Q: The target is a bacterial nucleotide pyrophosphohydrolase.

Target sequence: MADTVTLTISRDEAIVLHEWLARVVDDENAEGIEETLEDDAEVWALDAVLILLEQALDEPLSENFEKILKGARKRLKDANGPWPWDAGGEEQAP

Starting minibinder: SELEEVLRLIVSIRKHRNDSEEEQERRLDRLLRVIAESEKAKRYKNIARAMFRVRRGKGGLRIIFKEGLWEKLRKVLGISEEKWREILEEN

Structure prediction before any mutation:
Amino acid sequence: MADTVTLTISRDEAIVLHEWLARVVDDENAEGIEETLEDDAEVWALDAVLILLEQALDEPLSENFEKILKGARKRLKDANGPWPWDAGGEEQAP
Amino acid sequence: SELEEVLRLIVSIRKHRNDSEEEQERRLDRLLRVIAESEKAKRYKNIARAMFRVRRGKGGLRIIFKEGLWEKLRKVLGISEEKWREILEEN
Repeated sequence: MADTVTLTISRDEAIVLHEWLARVVDDENAEGIEETLEDDAEVWALDAVLILLEQALDEPLSENFEKILKGARKRLKDANGPWPWDAGGEEQAP
Repeated sequence: SELEEVLRLIVSIRKHRNDSEEEQERRLDRLLRVIAESEKAKRYKNIARAMFRVRRGKGGLRIIFKEGLWEKLRKVLGISEEKWREILEEN
């Protein structure tokens, strides 16, 4: 693998990641994440991953894709729990 | 079929890729409208994404066709080689 990196993720992770990348990179032209970017090269990196996922996955093309996506999301959350957005545990006082 | 209509619109975009930018935008808008009005919009967006990508920037509109993936798409969609040829060549 002279000039490449190989990563292994589960099929459920790939399905969920593909849906997010397809929406934010392609559908939204990265406008929804613009404030998180330091450089346009970051969008190109995300686009490269999206292309690889399109090549690897058949599920996005299925008539049942929305059901498949819901299942993938559920299995990930069942295994890991909801994302801990408030892991810092701070109470906001009015 | 609705799927066949979507595919023919995409092929039309490819066949007319050298038209003016205004004409290219009109064909893209027609495709996007058909997709948006469908109950299967998410699926058809994924199909279109598998076939081509649109870039808009300082140099204008560019459409990049992912032709290397089209045979995989045909197989996944269950379309015969004969029907595929018909879709690709019909104007």

A: All structures and effects of sequence changes discussed here are computed predictions rather than measurements.

Q: Round 1 is Ile47→Val in the binder's helix 3, where isoleucine rests against the target's Leu61. What happens?

A: The ranking is about the same, so the starting design remains the incumbent, the best so far. Valine, a carbon smaller, only grazes Leu61, which suggests that this particular contact contributes little.

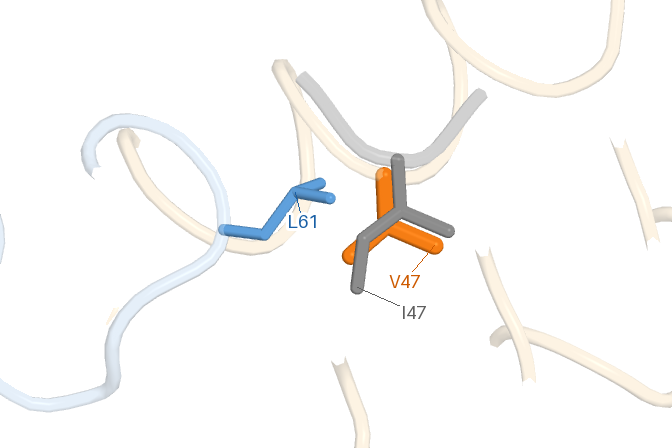
Ile47→Val beside target Leu61, with the old side chain gray, the new one orange and the target's residues blue. Each close-up shows one of several predicted models, with close polar atoms joined by dashes; the text goes by what most predictions agree on, which may be fewer bonds.

Q: Round 2 is Lys66→Arg. This binder loop lysine forms a salt bridge with the target's Glu54.

A: The predicted effect is neutral, and lysine stays. Arginine makes the same bridge, so either long, positive side chain seems to serve.

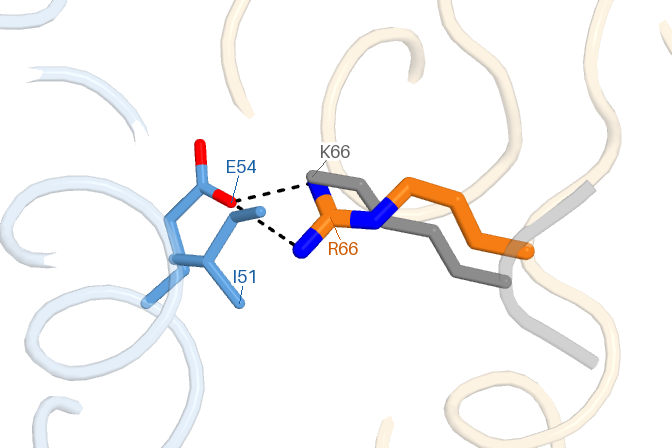
Lys66→Arg, with target Ile51 and Glu54.

Q: What about Val76→Leu in round 3? The valine, in helix 4, lies against the target's Asp58 and Leu61.

A: It ranks level with the incumbent and is not kept. Leucine touches the same residues, while binder Lys42 loses contact with target Phe65 and binder Arg43 loses its hydrogen bond to the Leu61 backbone. The extra bulk appears to buy nothing.

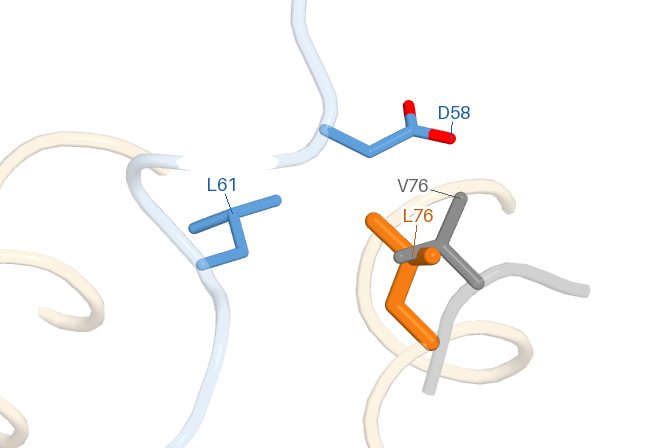
Val76→Leu, with target Asp58 and Leu61.

Q: Round 4 is Gly68→Tyr, at a helix 4 position with no stable contact to the target.

A: The modelled interface improves, and this becomes the incumbent. Tyrosine settles against target Gln55, and its neighbour Leu69 now reaches target Glu54, although some packing on the target's Phe65 and Pro60 is lost. The ring probably covers surface that glycine cannot, and replacing a flexible glycine may also steady the helix.

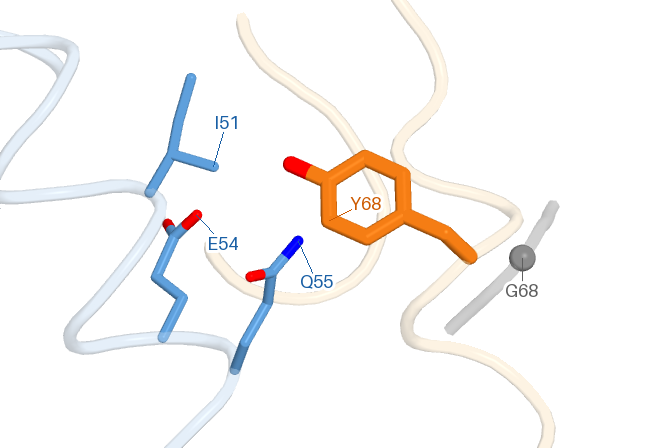
Gly68→Tyr, with target Ile51, Glu54 and Gln55.

Q: Round 5 combines Arg56→Ile/Lys66→Leu. Arg56, in strand 1, just brushes target Asn29, while Lys66 now bridges target Asp26 and Glu54.

A: That is a predicted loss, and both are discarded. Neither new residue holds a contact with the target. The salt bridges from binder Arg49 to target Glu19 and from binder Arg53 to target Asp26 also go. Removing positive charge beside an acidic patch is the likely cause, though this pair alone cannot assign the blame.

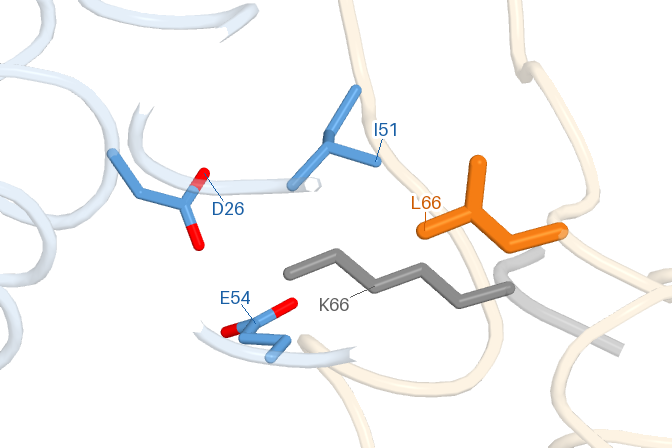
Lys66→Leu, with target Asp26, Ile51 and Glu54.

Q: Round 6 changes only that lysine, the partner of target Asp26 and Glu54. How does Lys66→Asn fare?

A: It ranks lower, so Lys66 stays. Asparagine engages neither acid, and the binder's Arg49 and Arg53 lose the same bridges as before. Since arginine is tolerated here, the position seems to need reach and positive charge, perhaps supporting a wider network of salt bridges.

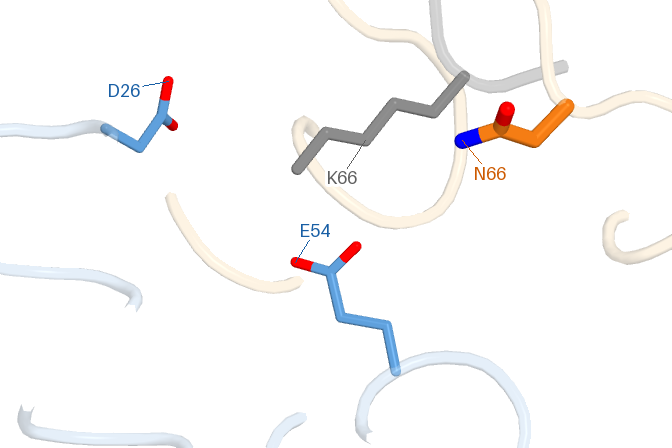
Lys66→Asn, with target Asp26 and Glu54.

Q: In round 7, Lys45→Arg alters a helix 3 residue that pairs with the target's Asp27.

A: Predicted affinity is essentially unchanged, and the incumbent stands. Arginine pairs with target Glu66 instead, apparently trading one salt bridge for another of similar worth.

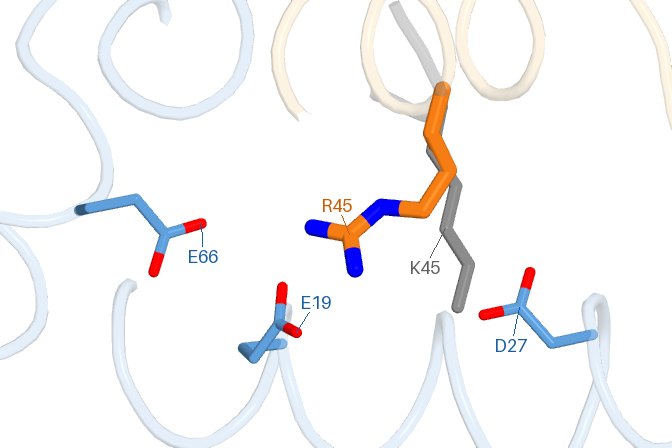
Lys45→Arg, with target Glu19, Asp27 and Glu66.

Q: Round 8 is Lys72→Gln, in helix 4. On the target, this lysine bridges Asp58, touches Leu61 and hydrogen-bonds to the backbone of Glu54, Gln55 and Leu57.

A: The ranking hardly moves, and lysine is retained. Glutamine keeps the Leu57 backbone bond and the Leu61 contact, and hydrogen-bonds to Asp58. A neutral donor seems able to do enough of this job without the charge.

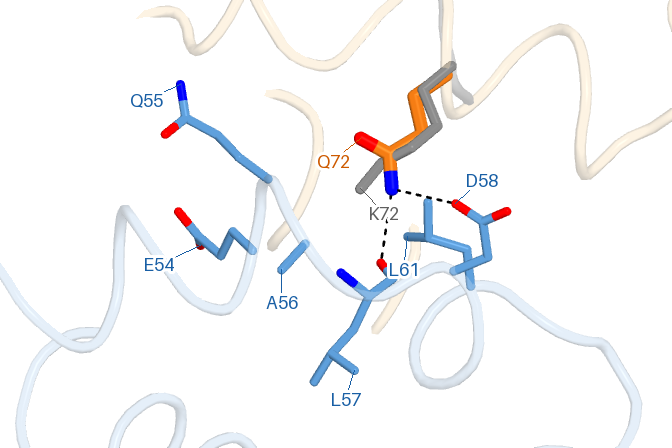
Lys72→Gln, with target Glu54, Gln55, Ala56, Leu57, Asp58 and Leu61.

Q: Round 9 brings Arg53→Tyr/Tyr68→Asn. Arg53, in strand 1, bridges target Asp26 and Asp47, and Tyr68 lies on target Gln55. What is the result?

A: A large predicted loss, and neither is carried forward. The binder cannot be placed reliably on the target, so there are no new contacts to interpret. Losing the arginine's salt bridges and the Tyr68 ring could both matter, but their shares cannot be separated.

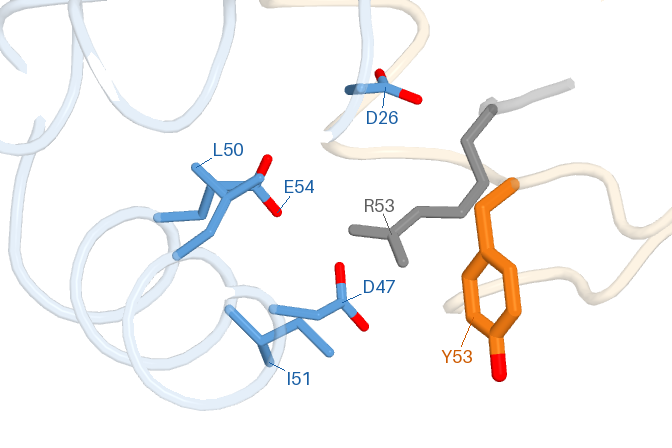
Arg53→Tyr, with target Asp26, Asp47, Leu50, Ile51 and Glu54.

Q: Round 10 is Arg55→Ile, also in strand 1. In the incumbent, this arginine only skims the target's Asn29 and Asp47.

A: There is no appreciable predicted change, so the incumbent holds. Isoleucine still skims Asn29, and binder Tyr68 picks up a contact with target Ile51. Position 55 looks peripheral in this design.

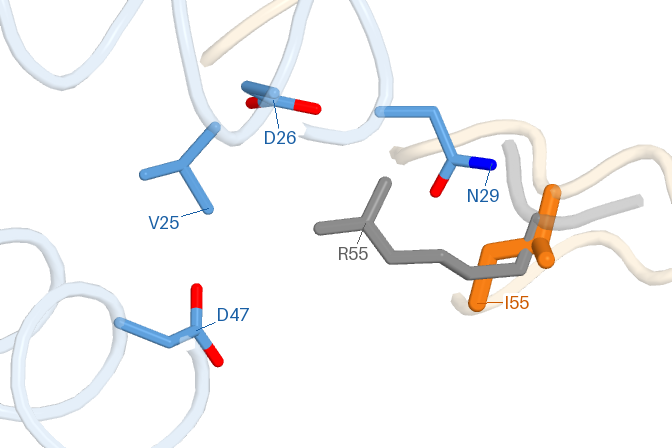
Arg55→Ile, with target Val25, Asp26, Asn29 and Asp47.

Q: And Arg43→Phe in round 11? This helix 3 arginine currently leans on the target's Glu63.

A: The design ranks far higher and becomes the incumbent, carrying Phe43 with Tyr68. The new ring lies across target Leu61, Ser62 and Glu63. Binder Lys40 regains a bridge to Glu63, and binder Arg55 hydrogen-bonds to the backbone of target Val25 and Asp26, while Tyr68 eases off target Gln55. A flat, nonpolar ring probably fits the surface around Leu61 better than a flexible, charged chain, despite the acid nearby.

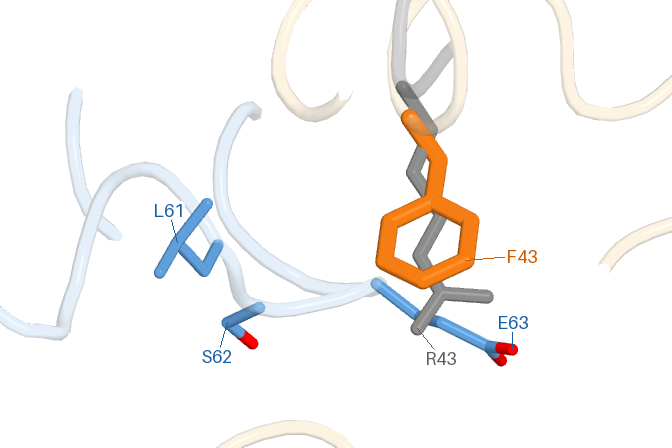
Arg43→Phe, with target Leu61, Ser62 and Glu63.

Q: Round 12 is Lys42→Glu/Val76→Arg. Lys42, in helix 3, bridges target Glu66, and Val76 sits against target Asp58 and Leu61.

A: The modelled interface deteriorates, and the pair is dropped. Glu42 puts a negative charge next to Glu66, and Arg76 keeps only the Leu61 contact. The binder also loses Lys45's salt bridge and Arg55's backbone bonds. Charge repulsion is a plausible cause, though the bulkier residue at 76 may contribute.

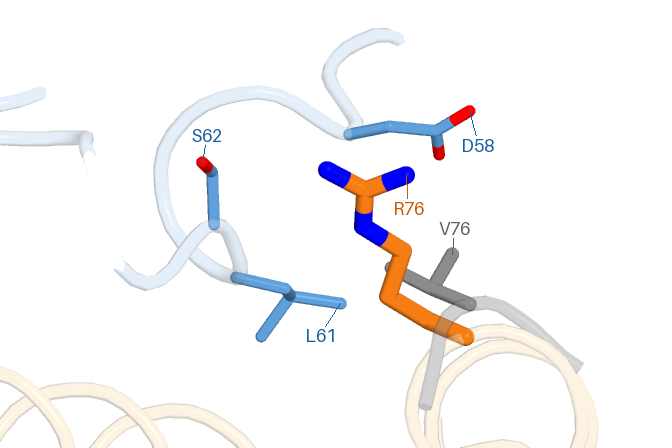
Val76→Arg, with target Asp58, Leu61 and Ser62.

Q: Round 13 tries Tyr68→His. By now the tyrosine makes only glancing contact with the target's Ile51, Glu54 and Gln55.

A: The predicted effect is negative, so tyrosine stays. Histidine retains just a faint touch on Gln55. The larger ring may cover this surface better, but such light contacts do not really explain the difference.

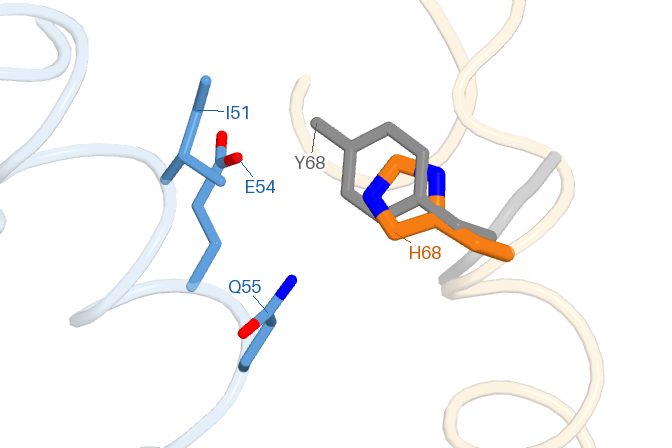
Tyr68→His, with target Ile51, Glu54 and Gln55.

Q: What comes of Phe43→Tyr/Glu86→Arg in round 14? Phe43 covers target Leu61, Ser62 and Glu63, while Glu86, in helix 5, has no lasting target contact.

A: It ranks alongside the incumbent, which remains in place. Tyrosine covers the same stretch, and Arg86 finds no partner. The aromatic ring seems to be what counts at 43, with room for a hydroxyl.

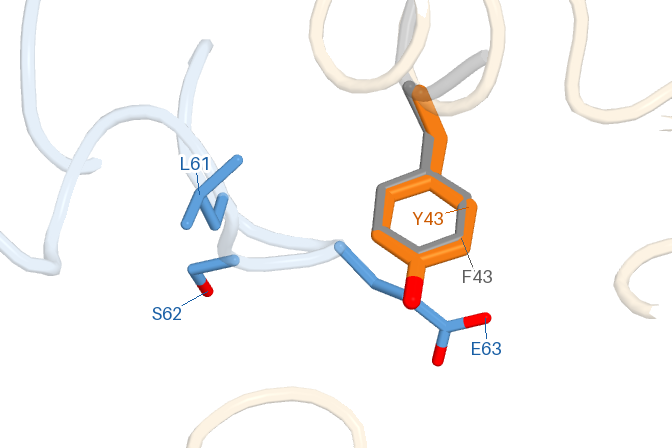
Phe43→Tyr, with target Leu61, Ser62 and Glu63.

Q: Round 15 is Ala50→Lys, in helix 3, where alanine scarcely reaches the target's Leu61.

A: Predicted affinity is much lower, and alanine is kept. Lysine presses against target His18, Pro60 and Leu61 and bridges Glu19. Although helix 4 gains some packing, the binder's Phe43 comes off Leu61, Lys42 stops packing against target Glu66, and Lys45 loses target Asp27. The long side chain probably wedges into a space suited to a small one, making its own contacts at its neighbours' expense.

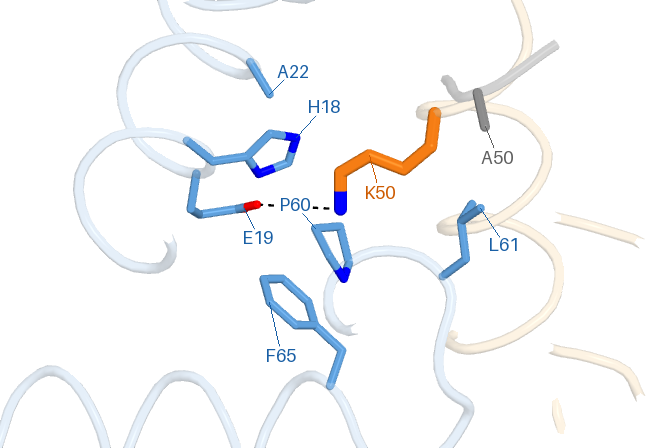
Ala50→Lys, with target His18, Glu19, Ala22, Pro60, Leu61 and Phe65.

Q: Round 16 pairs Phe43→Gln/Arg49→His, both in helix 3. Phe43 spans target Leu61 to Glu63, and Arg49 bridges target Glu19 and Asp27 while touching Ala22.

A: The modelled interface deteriorates sharply, leaving the incumbent as it is. Gln43 merely grazes Glu63, and His49 hydrogen-bonds to Asp27 in place of the salt bridges. The binder's Lys40 and Lys45 lose their bridges too, and its Asn46 lets go of the target's Pro60 backbone. Lost aromatic packing and lost charge may both loosen this helix.

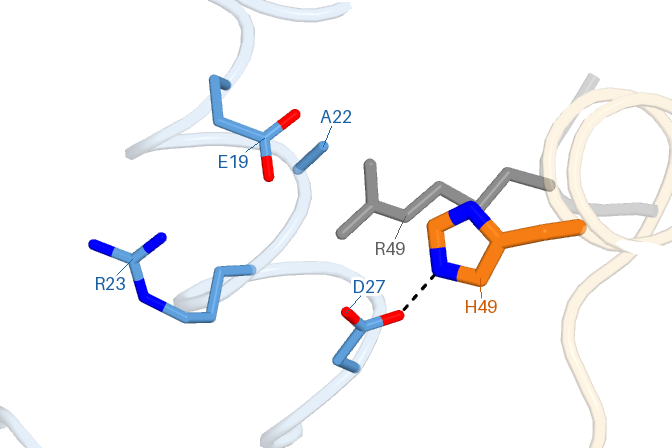
Arg49→His, with target Glu19, Ala22, Arg23 and Asp27.

Q: Round 17 is Lys66→Glu/Leu69→Ile. The loop lysine bridges target Asp26 and Glu54, and Leu69, in helix 4, rests on target Glu54 and Gln55.

A: This ranks far lower and is set aside. The new glutamate has no stable partner, Ile69 hardly meets Gln55, and the salt bridges of binder Lys42 and Arg49 rearrange. An acid facing acids is probably unfavorable, in keeping with the earlier losses when this lysine's charge is removed, but isoleucine's different branching may add to the cost.

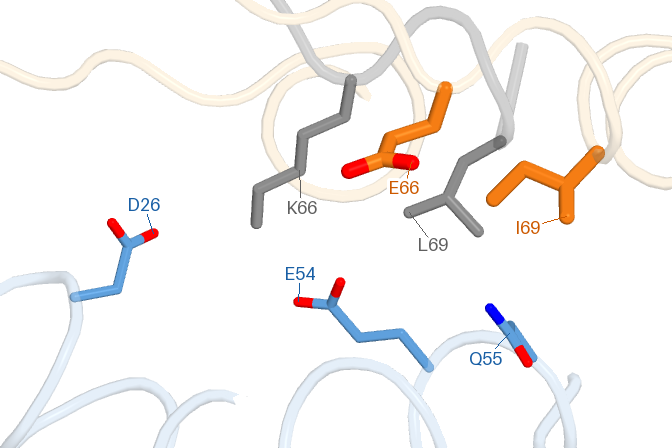
Lys66→Glu/Leu69→Ile, with target Asp26, Glu54 and Gln55.

Q: Round 18 is Leu73→Val/Lys75→Arg, both in helix 4. Leu73 touches target Leu61, and Lys75 has no consistent contact.

A: The result is a predicted gain, and both substitutions enter the incumbent. Valine preserves the Leu61 contact, while Arg75 forms a salt bridge with target Asp58. That bridge is a plausible explanation, but the smaller residue at 73 could also help, and neither is tested alone.

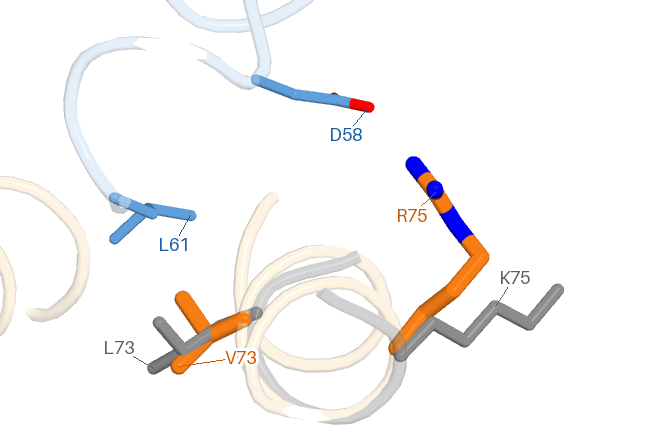
Leu73→Val/Lys75→Arg, with target Asp58 and Leu61.

Q: Which design is best overall?

A: This incumbent, which carries Arg43→Phe/Gly68→Tyr/Leu73→Val/Lys75→Arg. It ranks far higher than the start, and its interface is predicted with confidence.

Final sequence: SELEEVLRLIVSIRKHRNDSEEEQERRLDRLLRVIAESEKAKFYKNIARAMFRVRRGKGGLRIIFKEYLWEKVRRVLGISEEKWREILEEN

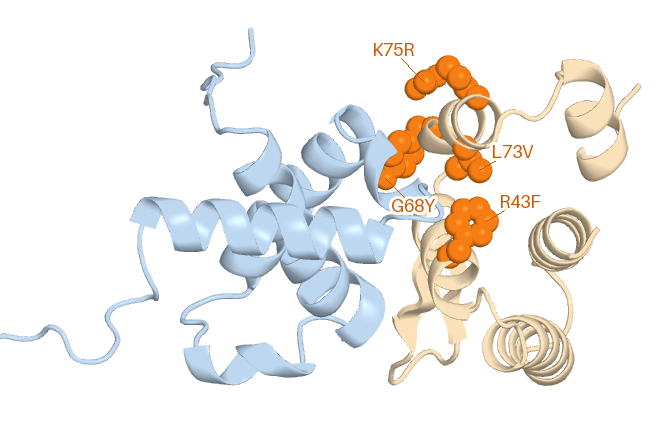
The whole final complex, with the target pale blue, the binder pale orange and the side chains that differ from the start as orange spheres.

Q: So what does this target want from a binder?

A: The predictions favor nonpolar packing around the target's Leu61, with positive charges meeting its many acids. On the binder, that means an aromatic ring at 43, phenylalanine or tyrosine, nonpolar residues such as valine at 73 and 76, and a small residue at 50. Tyr68 and Leu69 cover the target helix bearing Ile51, Glu54 and Gln55.

Among the binder's charges, the clearest case is lysine or arginine at 66, facing target Glu54 and nearby Asp26. Arg49 pairs with target Glu19 and Asp27, Arg53 with target Asp26 and Asp47, Lys42 with target Glu66, and Arg75 with target Asp58, although the evidence for each comes from paired substitutions. Binder Asn46 and Lys72 hydrogen-bond to the target's backbone, and glutamine does about as well at 72.

The predictions argue against a neutral or acidic residue at binder position 66, a long side chain at 50 and histidine in place of Tyr68. Less directly, they also disfavor an acid at 42 and giving up the ring at 43 or the arginines at 49 and 53.